# Fitting a minibinder to a tRNA-binding domain

How do you cover a protein surface where aliphatic and aromatic side chains lie beside charged groups and exposed backbone? Burying nonpolar surface releases water, but any polar group buried with it needs a new partner. That is the problem posed by our target, the tRNA-binding domain of the phenylalanine–tRNA ligase beta subunit from Bifidobacterium longum.

Here is the target: SQVTGPIVVGYVVDATPEPQKNGKTINWCHVDCGDEWNETDEDGNKVPRGIICGAPNMKAGEKVVVTLPGAVLPGDFKIEPRKTYGHISNGMCASERELGLGDNHNGIILLRQYGFSEAEYE

And here is our starting minibinder, 85 residues long: MEREFMQELKRIVLKFKKNPDEEKEAKDFVELFKKFGISSEEVDYYFVIIVLFFLEIGNSGNYIPYIRNIRDLFFEYFDEEDEDQ

A model of the two together, with the target as the first chain:
């Protein structure tokens, strides 16, 4: 399977837990993907992307891998904006399995867990 | 050692971006991993790191298939050298 299209490293500005009736908690996140890939608000300003993330290890302040609308993941899985959990999610924070890098799907990729410090990432 | 290893890993990533050559890249990684005594159990962990470096500098998933090819070549060369010993 091929992997193509916009996939970037993003910074999780905030993550708001939203408990669901089925007992699961998801996070409504805003992820800074840089000016090229951030959203544009009503005033023309670039703002972090709104993204729903159900991964248990999602946390504000982390750097993550964001798959953006137009990206294609293994299994011909196309990333598109999605209305889900009462929000429009304009991307997906990816796990290793979702990128075809291994079988690990216990959570999303956090750059800190792979030896990247906040200072090194700048 | 870890800092030096990571700096060299990133240098090899940047070299590939400038002058793509999957076989040379794979051999460079094999040489580096053996120099620093990286076990076969650690290889997949470091290949995730290699992908992260590529995403950081390229902002594109288009490199991931090439990195997967490089990983396959890496294992081919890494295992062949072990067999000779």
């Amino acid at each position: 399977s091929q992997v193509t299209g916009p996939i970037v490293v993003g910074y999780v500005v905030d993550a708001t837990p939203e408990p669901q009736k089925n007992g699961k908690t998801i996070n409504w996140c805003h992820v800074d993907c840089g000016d090229e890939w951030n959203e544009t608000d009503e005033d023309g300003n670039k703002v972090p992307r709104g993204i729903i993330c159900g991964a248990p290890n999602m946390k504000a302040g982390e750097k993550v891998v964001v798959t953006l609308p137009g990206a294609v993941l293994p299994g011909d899985f196309k990333i598109e904006p999605r209305k889900t959990y009462g929000h429009i999610s304009n991307g997906m924070c990816a796990s290793e399995r979702e990128l075809g890098l291994g079988d690990n799907h216990n959570g999303i990729i956090l750059l800190r867990q792979y030896g990247f410090s906040e200072a090194e990432y700048e | 050692m870890e800092r030096e290893f990571m700096q060299e890993l990133k240098r090899i990533v940047l070299k590939f971006k400038k002058n793509p050559d999957e076989e040379k890249e794979a051999k460079d990684f094999v040489e580096l991993f053996k120099k620093f005594g990286i076990s076969s159990e650690e290889v997949d962990y470091y290949f995730v790191i290699i992908v992260l470096f590529f995403l950081e500098i390229g902002n594109s998933g288009n490199y991931i298939p090439y990195i997967r090819n490089i990983r396959d070549l890496f294992f081919e060369y890494f295992d062949e050298e072990d067999e000779d010993q």

Nothing here is measured at the bench; every structure and outcome is computed.

At the outset, the binder's third helix lies against the target, the following loop hydrogen-bonds to target backbone, and the fourth helix meets the target's N-terminal end. Each variant is built on the best design so far, the incumbent, and compared with it.

## Val48 to Phe and Glu56 to Ala

With Val48 to Phe and Glu56 to Ala, the binder is predicted to be looser than the incumbent. In helix 3, Val48 rests against target Glu96 and Tyr114, while Glu56 only grazes the target. The variant cannot be placed reliably. Perhaps the ring is too bulky, but we cannot separate the mutations, and neither is kept.

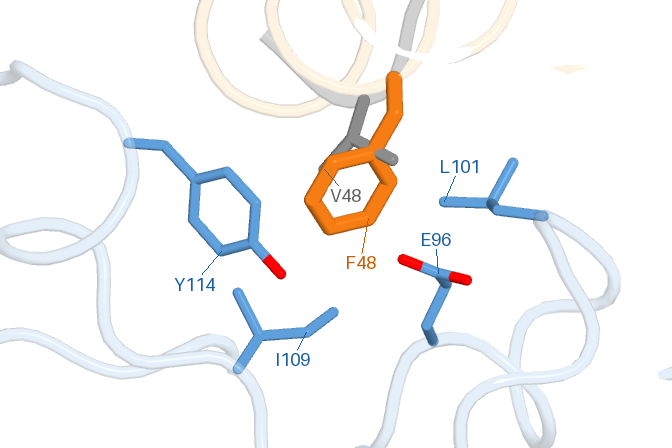
Binder Val48 to Phe near target Glu96 and Tyr114, with the old side chain gray, the new one orange and target residues blue. Each close-up shows one of several predicted models, with close polar atoms joined by dashes; the text follows the consensus of the predictions, so the two can differ.

## Ile49 to Asp and Leu52 to Phe

The model says Ile49 to Asp with Leu52 to Phe greatly weakens the interface, so the incumbent stays. Both original helix 3 residues touch target Tyr114 and Phe116, and Leu52 also reaches target Ile109 and Leu111. No convincing complex remains. A carboxylate among aromatic rings and a crowded phenylalanine are both plausible causes.

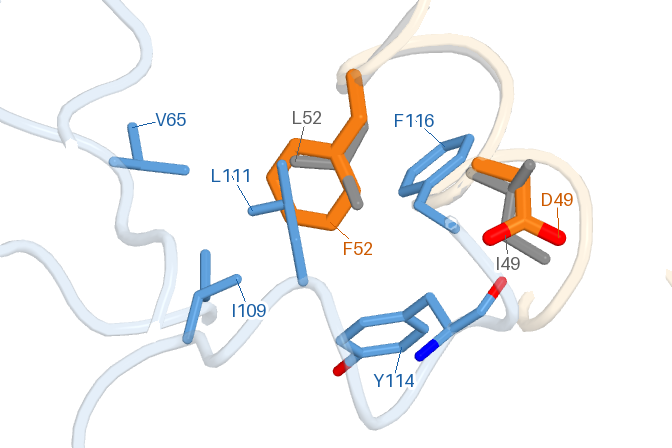
Binder Ile49 to Asp and Leu52 to Phe, with target Ile109, Leu111, Tyr114 and Phe116.

## Leu52 to His and Arg68 to Gln

With Leu52 to His and Arg68 to Gln, predicted binding weakens sharply, and both are discarded. Leu52 sits among nonpolar side chains, and Arg68, in helix 4, hydrogen-bonds to the backbone of target Ser1. The variant's position is uncertain. Burying histidine's polar ring may be costly, though the arginine could matter too.

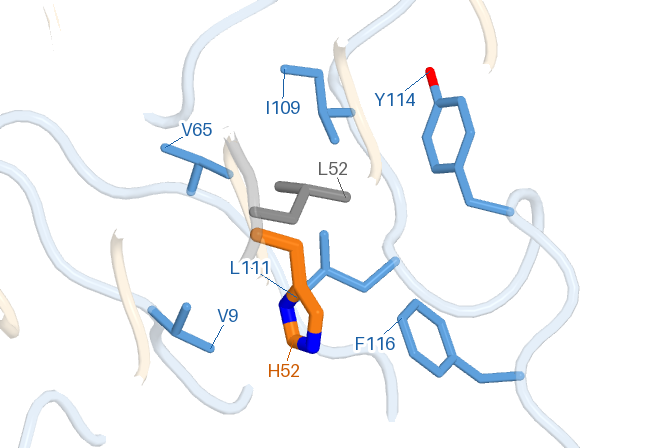
Binder Leu52 to His among target Ile109, Leu111, Tyr114 and Phe116.

## Ile49 to Val

Ile49 to Val improves modelled engagement with the target and gives us a new incumbent. Valine touches target Tyr114 and Phe116, just as isoleucine does, so the contacts don't explain the gain. Possibly a branched side chain one carbon smaller fits more comfortably against those rings.

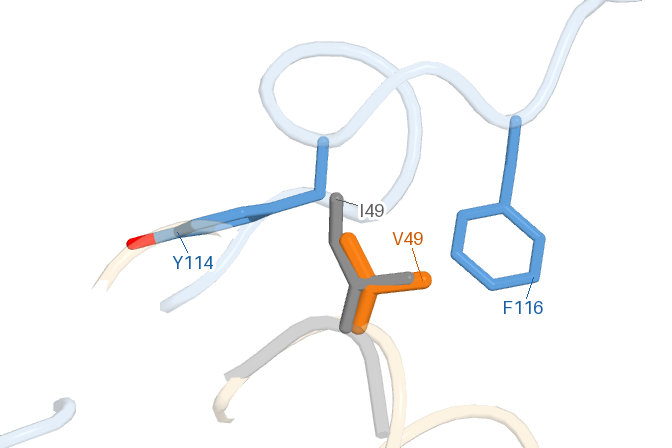
Binder Ile49 to Val beside target Tyr114 and Phe116.

## Tyr45 to Arg and Leu52 to Tyr

The variant with Tyr45 to Arg and Leu52 to Tyr has impaired predicted binding and is set aside. In helix 3, Arg45 still touches target Tyr114 but loses tyrosine's hydrogen bond to that residue's backbone. Binder Tyr52 finds new neighbours and bonds to the backbone of target Lys63 and Leu111, yet leaves target Tyr114 and Phe116. Binder Glu56 also loses target Val9. The new contacts apparently fail to repay the losses.

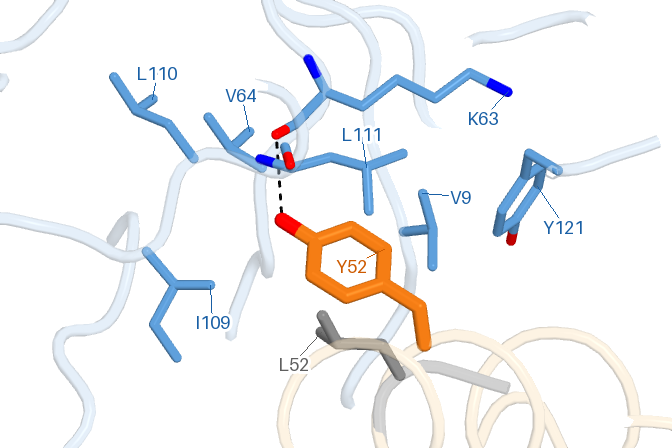
Binder Leu52 to Tyr, with target Val9, Lys63, Ile109, Leu111 and Tyr121.

## Phe53 to Pro and Glu56 to Leu

Phe53 to Pro with Glu56 to Leu is expected to bind far more loosely than the incumbent, which stays. There, Phe53 leans on target Phe116, while Glu56 touches target Val9 and forms a salt bridge with target Lys63. The variant has no dependable placement. Proline lacks the backbone amide hydrogen that a helix uses, so it may disrupt helix 3.

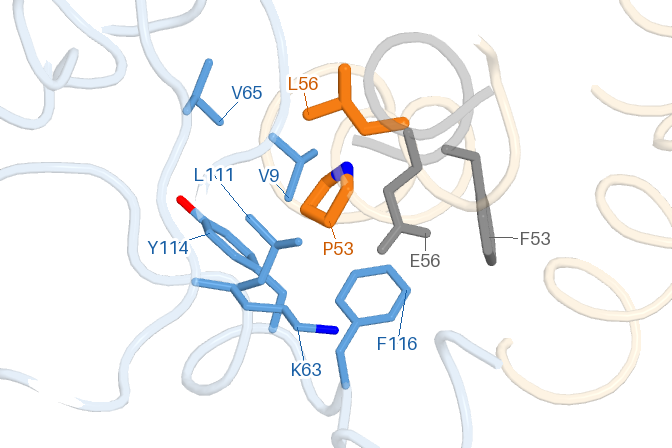
Binder Phe53 to Pro and Glu56 to Leu, with target Val9, Lys63 and Phe116.

## Glu56 to Leu and Arg68 to Ile

The model says Glu56 to Leu with Arg68 to Ile strengthens the interface, and both join the incumbent. Leu56 gives up the salt bridge, keeps target Val9 and adds target Leu111 and Phe116. Arg68, by now only brushing target Gln2 and Gly100, becomes an isoleucine against target Leu101. Either could help by burying nonpolar surface. Notice that this also points to proline as the previous variant's problem.

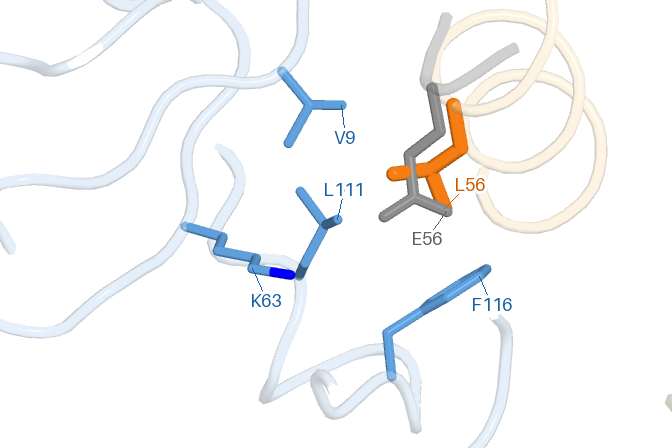
Binder Glu56 to Leu among target Val9, Lys63, Leu111 and Phe116.

## Arg3 to Phe and Val51 to Ser

With Arg3 to Phe and Val51 to Ser, computed binding weakens, so we keep neither. Arg3, in helix 1, forms a salt bridge with target Glu120, whereas phenylalanine finds no lasting partner. In helix 3, Ser51 still meets target Leu101, but offers less nonpolar surface than valine. Binder Tyr45 also loses its hydrogen bond to the backbone of target Gln113. Either mutation could be responsible.

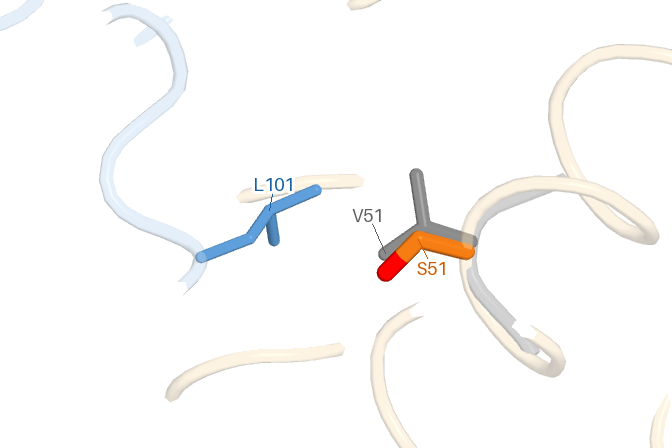
Binder Val51 to Ser beside target Leu101.

## Leu55 to Arg and Ile64 to Val

Leu55 to Arg with Ile64 to Val greatly reduces predicted engagement, and the incumbent stands. Leu55, in helix 3, nestles against target Ile7 and Val65, while Ile64, in helix 4, covers target Val3. The model cannot settle on a complex, plausibly because arginine brings a charge to a hydrocarbon patch.

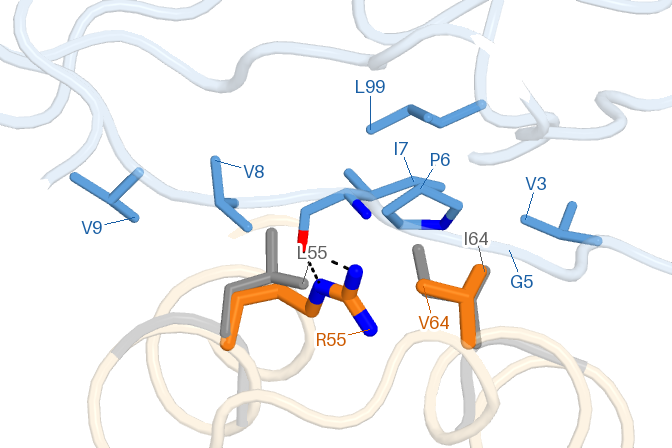
Binder Leu55 to Arg and Ile64 to Val, with target Val3, Ile7 and Val9.

## Ile64 to Val

Ile64 to Val alone impairs modelled binding and is dropped. Valine still touches target Val3, but the binder's loop changes its backbone pairing: Ser60 releases target Ile7, and Gly61 switches from target Gly5 to Ile7. This milder loss suggests that Arg55 accounts for the previous variant's extra damage.

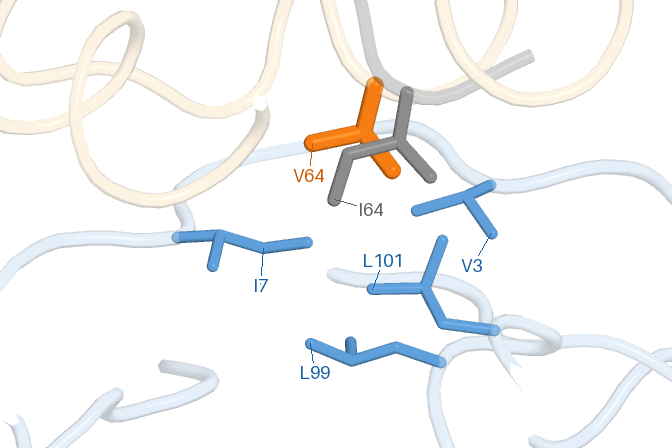
Binder Ile64 to Val near target Val3, Ile7, Leu99 and Leu101.

## Arg3 to Trp and Lys10 to Val

Arg3 to Trp with Lys10 to Val is predicted to bind more loosely, leaving the incumbent in place. The salt bridge to target Glu120 disappears, and tryptophan makes no stable replacement contact. Position 10, also in helix 1, has no consistent target partner before or after. Other contacts shift, with binder Phe53 losing target Phe116, so the missing charge pair is only one possible cause.

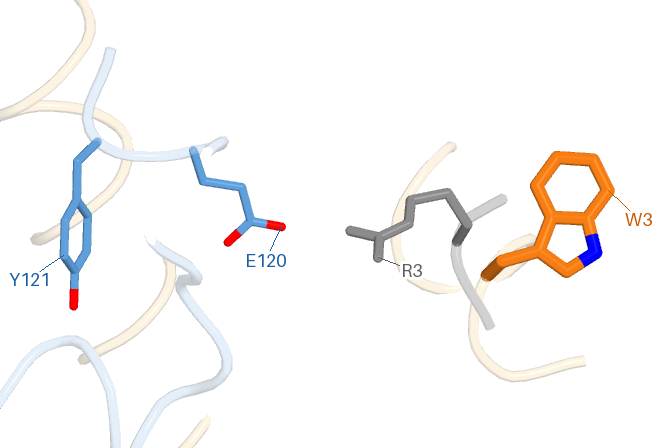
Binder Arg3 to Trp near target Glu120 and Tyr121.

## Lys17 to Phe and Asp72 to Ile

According to the model, Lys17 to Phe with Asp72 to Ile strengthens the interface, and this becomes the incumbent. These positions, in helices 1 and 4, make no persistent target contact before or after, and binder Arg71 even loses a hydrogen bond to the backbone of target Leu101. The contacts don't explain this result. Better packing within the binder is one guess.

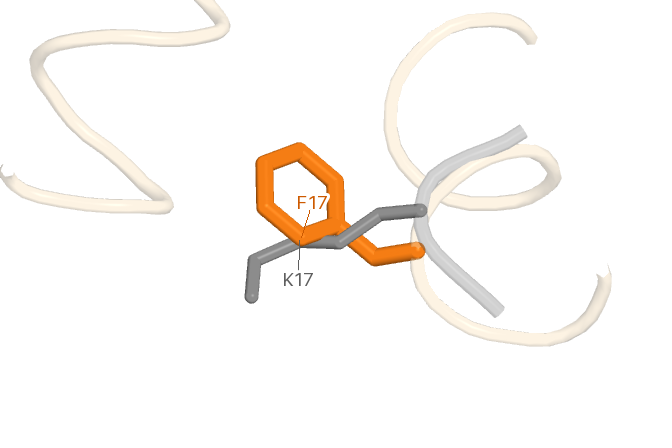
Binder Lys17 to Phe, with no target residue near enough to draw.

## Tyr45 to Pro and Pro65 to Asn

With Tyr45 to Pro and Pro65 to Asn, expected binding weakens, and neither goes forward. Tyr45 lies against target Tyr114 and bonds to the backbone of target Gln113; proline merely skims the former. In helix 4, Pro65 touches target Gln2 and Val3, while asparagine keeps only Val3, adding a bond to its backbone. Lost packing at either site could explain the decline.

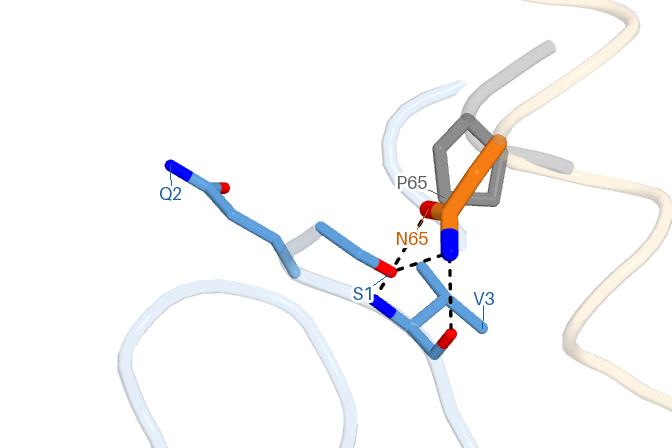
Binder Pro65 to Asn beside target Ser1, Gln2 and Val3.

## Phe53 to Leu and Leu55 to Tyr

Phe53 to Leu with Leu55 to Tyr leaves computed engagement far below the incumbent's, so both are dropped. Phe53 normally meets target Phe116, and Leu55 meets target Ile7 and Val65. No trustworthy arrangement emerges for the variant. Tyrosine may be too large or polar here, or the lost aromatic contact may matter.

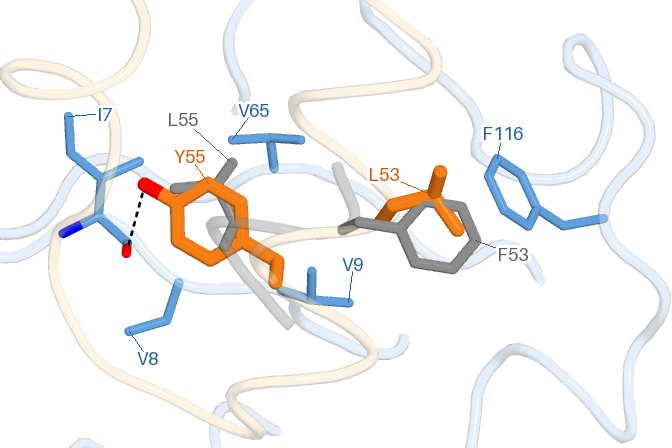
Binder Phe53 to Leu and Leu55 to Tyr, with target Ile7, Val65 and Phe116.

## Leu52 to Arg and Pro65 to Leu

The variant with Leu52 to Arg and Pro65 to Leu is predicted to be severely impaired, and the incumbent remains. It replaces the proline against target Gln2 and Val3 and the leucine in the target's nonpolar cluster, and its binding geometry is unresolved. Burying arginine's charge is the likelier culprit, though nothing isolates it.

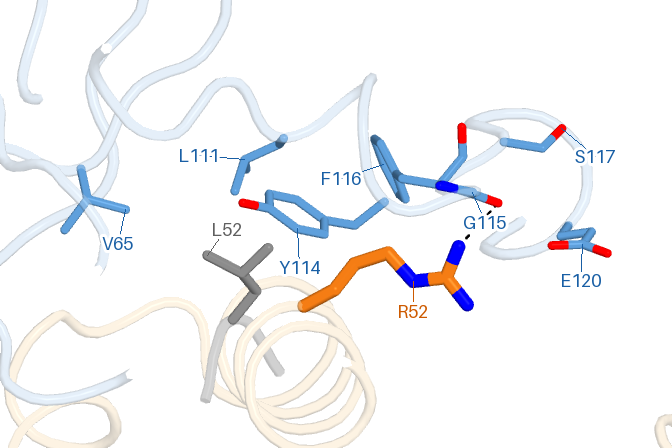
Binder Leu52 to Arg, with target Leu111, Tyr114, Phe116 and Glu120.

## Pro65 to Asn

Pro65 to Asn alone is expected to bind more loosely than the incumbent and is not kept. Where proline simply touches target Gln2 and Val3, asparagine hydrogen-bonds to their backbone and to target Ser1. But binder Asn59 loses target Val8, and binder Ser60 loses its backbone bond to target Ile7. Proline's rigidity may help hold that loop in place.

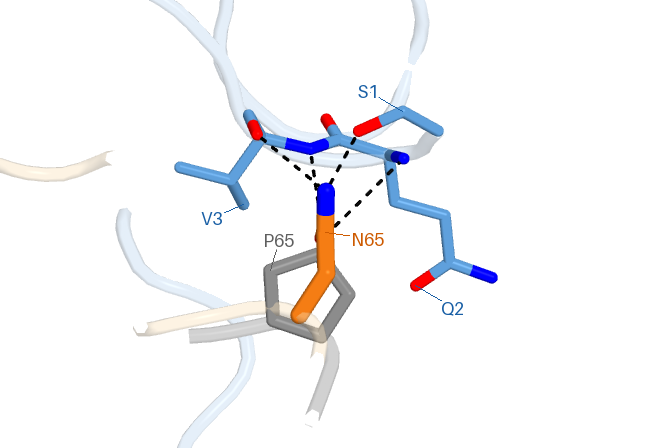
Binder Pro65 to Asn, with target Ser1, Gln2 and Val3.

## The resulting design

The best design carries Lys17 to Phe, Ile49 to Val, Glu56 to Leu, Arg68 to Ile and Asp72 to Ile. It is predicted to be far better than the start, with a confidently modelled interface.

Its sequence is: MEREFMQELKRIVLKFFKNPDEEKEAKDFVELFKKFGISSEEVDYYFVVIVLFFLLIGNSGNYIPYIINIRILFFEYFDEEDEDQ

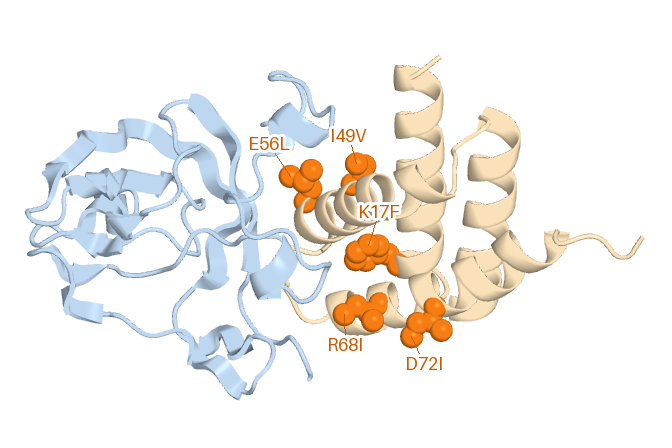
The whole complex, with the target pale blue, the binder pale orange and side chains that differ from the start as orange spheres.

So what does this target want? The predictions favor a nonpolar face on binder helix 3, centred on Leu52 against target Ile109, Leu111, Tyr114 and Phe116. Around it they favor compact valines at binder positions 48, 49 and 51, leucines at 55 and 56, and aromatic rings at 45 and 53. Most of these preferences come from paired mutations, so individual assignments remain tentative.

They also favor keeping binder Ser60, Gly61 and Asn62 hydrogen-bonded to the backbone around target Gly5 and Ile7, with binder Ile64 and Pro65 against target Val3. Hydrophobic residues at binder positions 17 and 72 are favored as a pair, for unclear reasons.

The predictions argue against charge or extra bulk at binder positions 52 and 55, proline in helix 3, and new hydrogen bonds that come at the expense of existing packing or backbone pairing.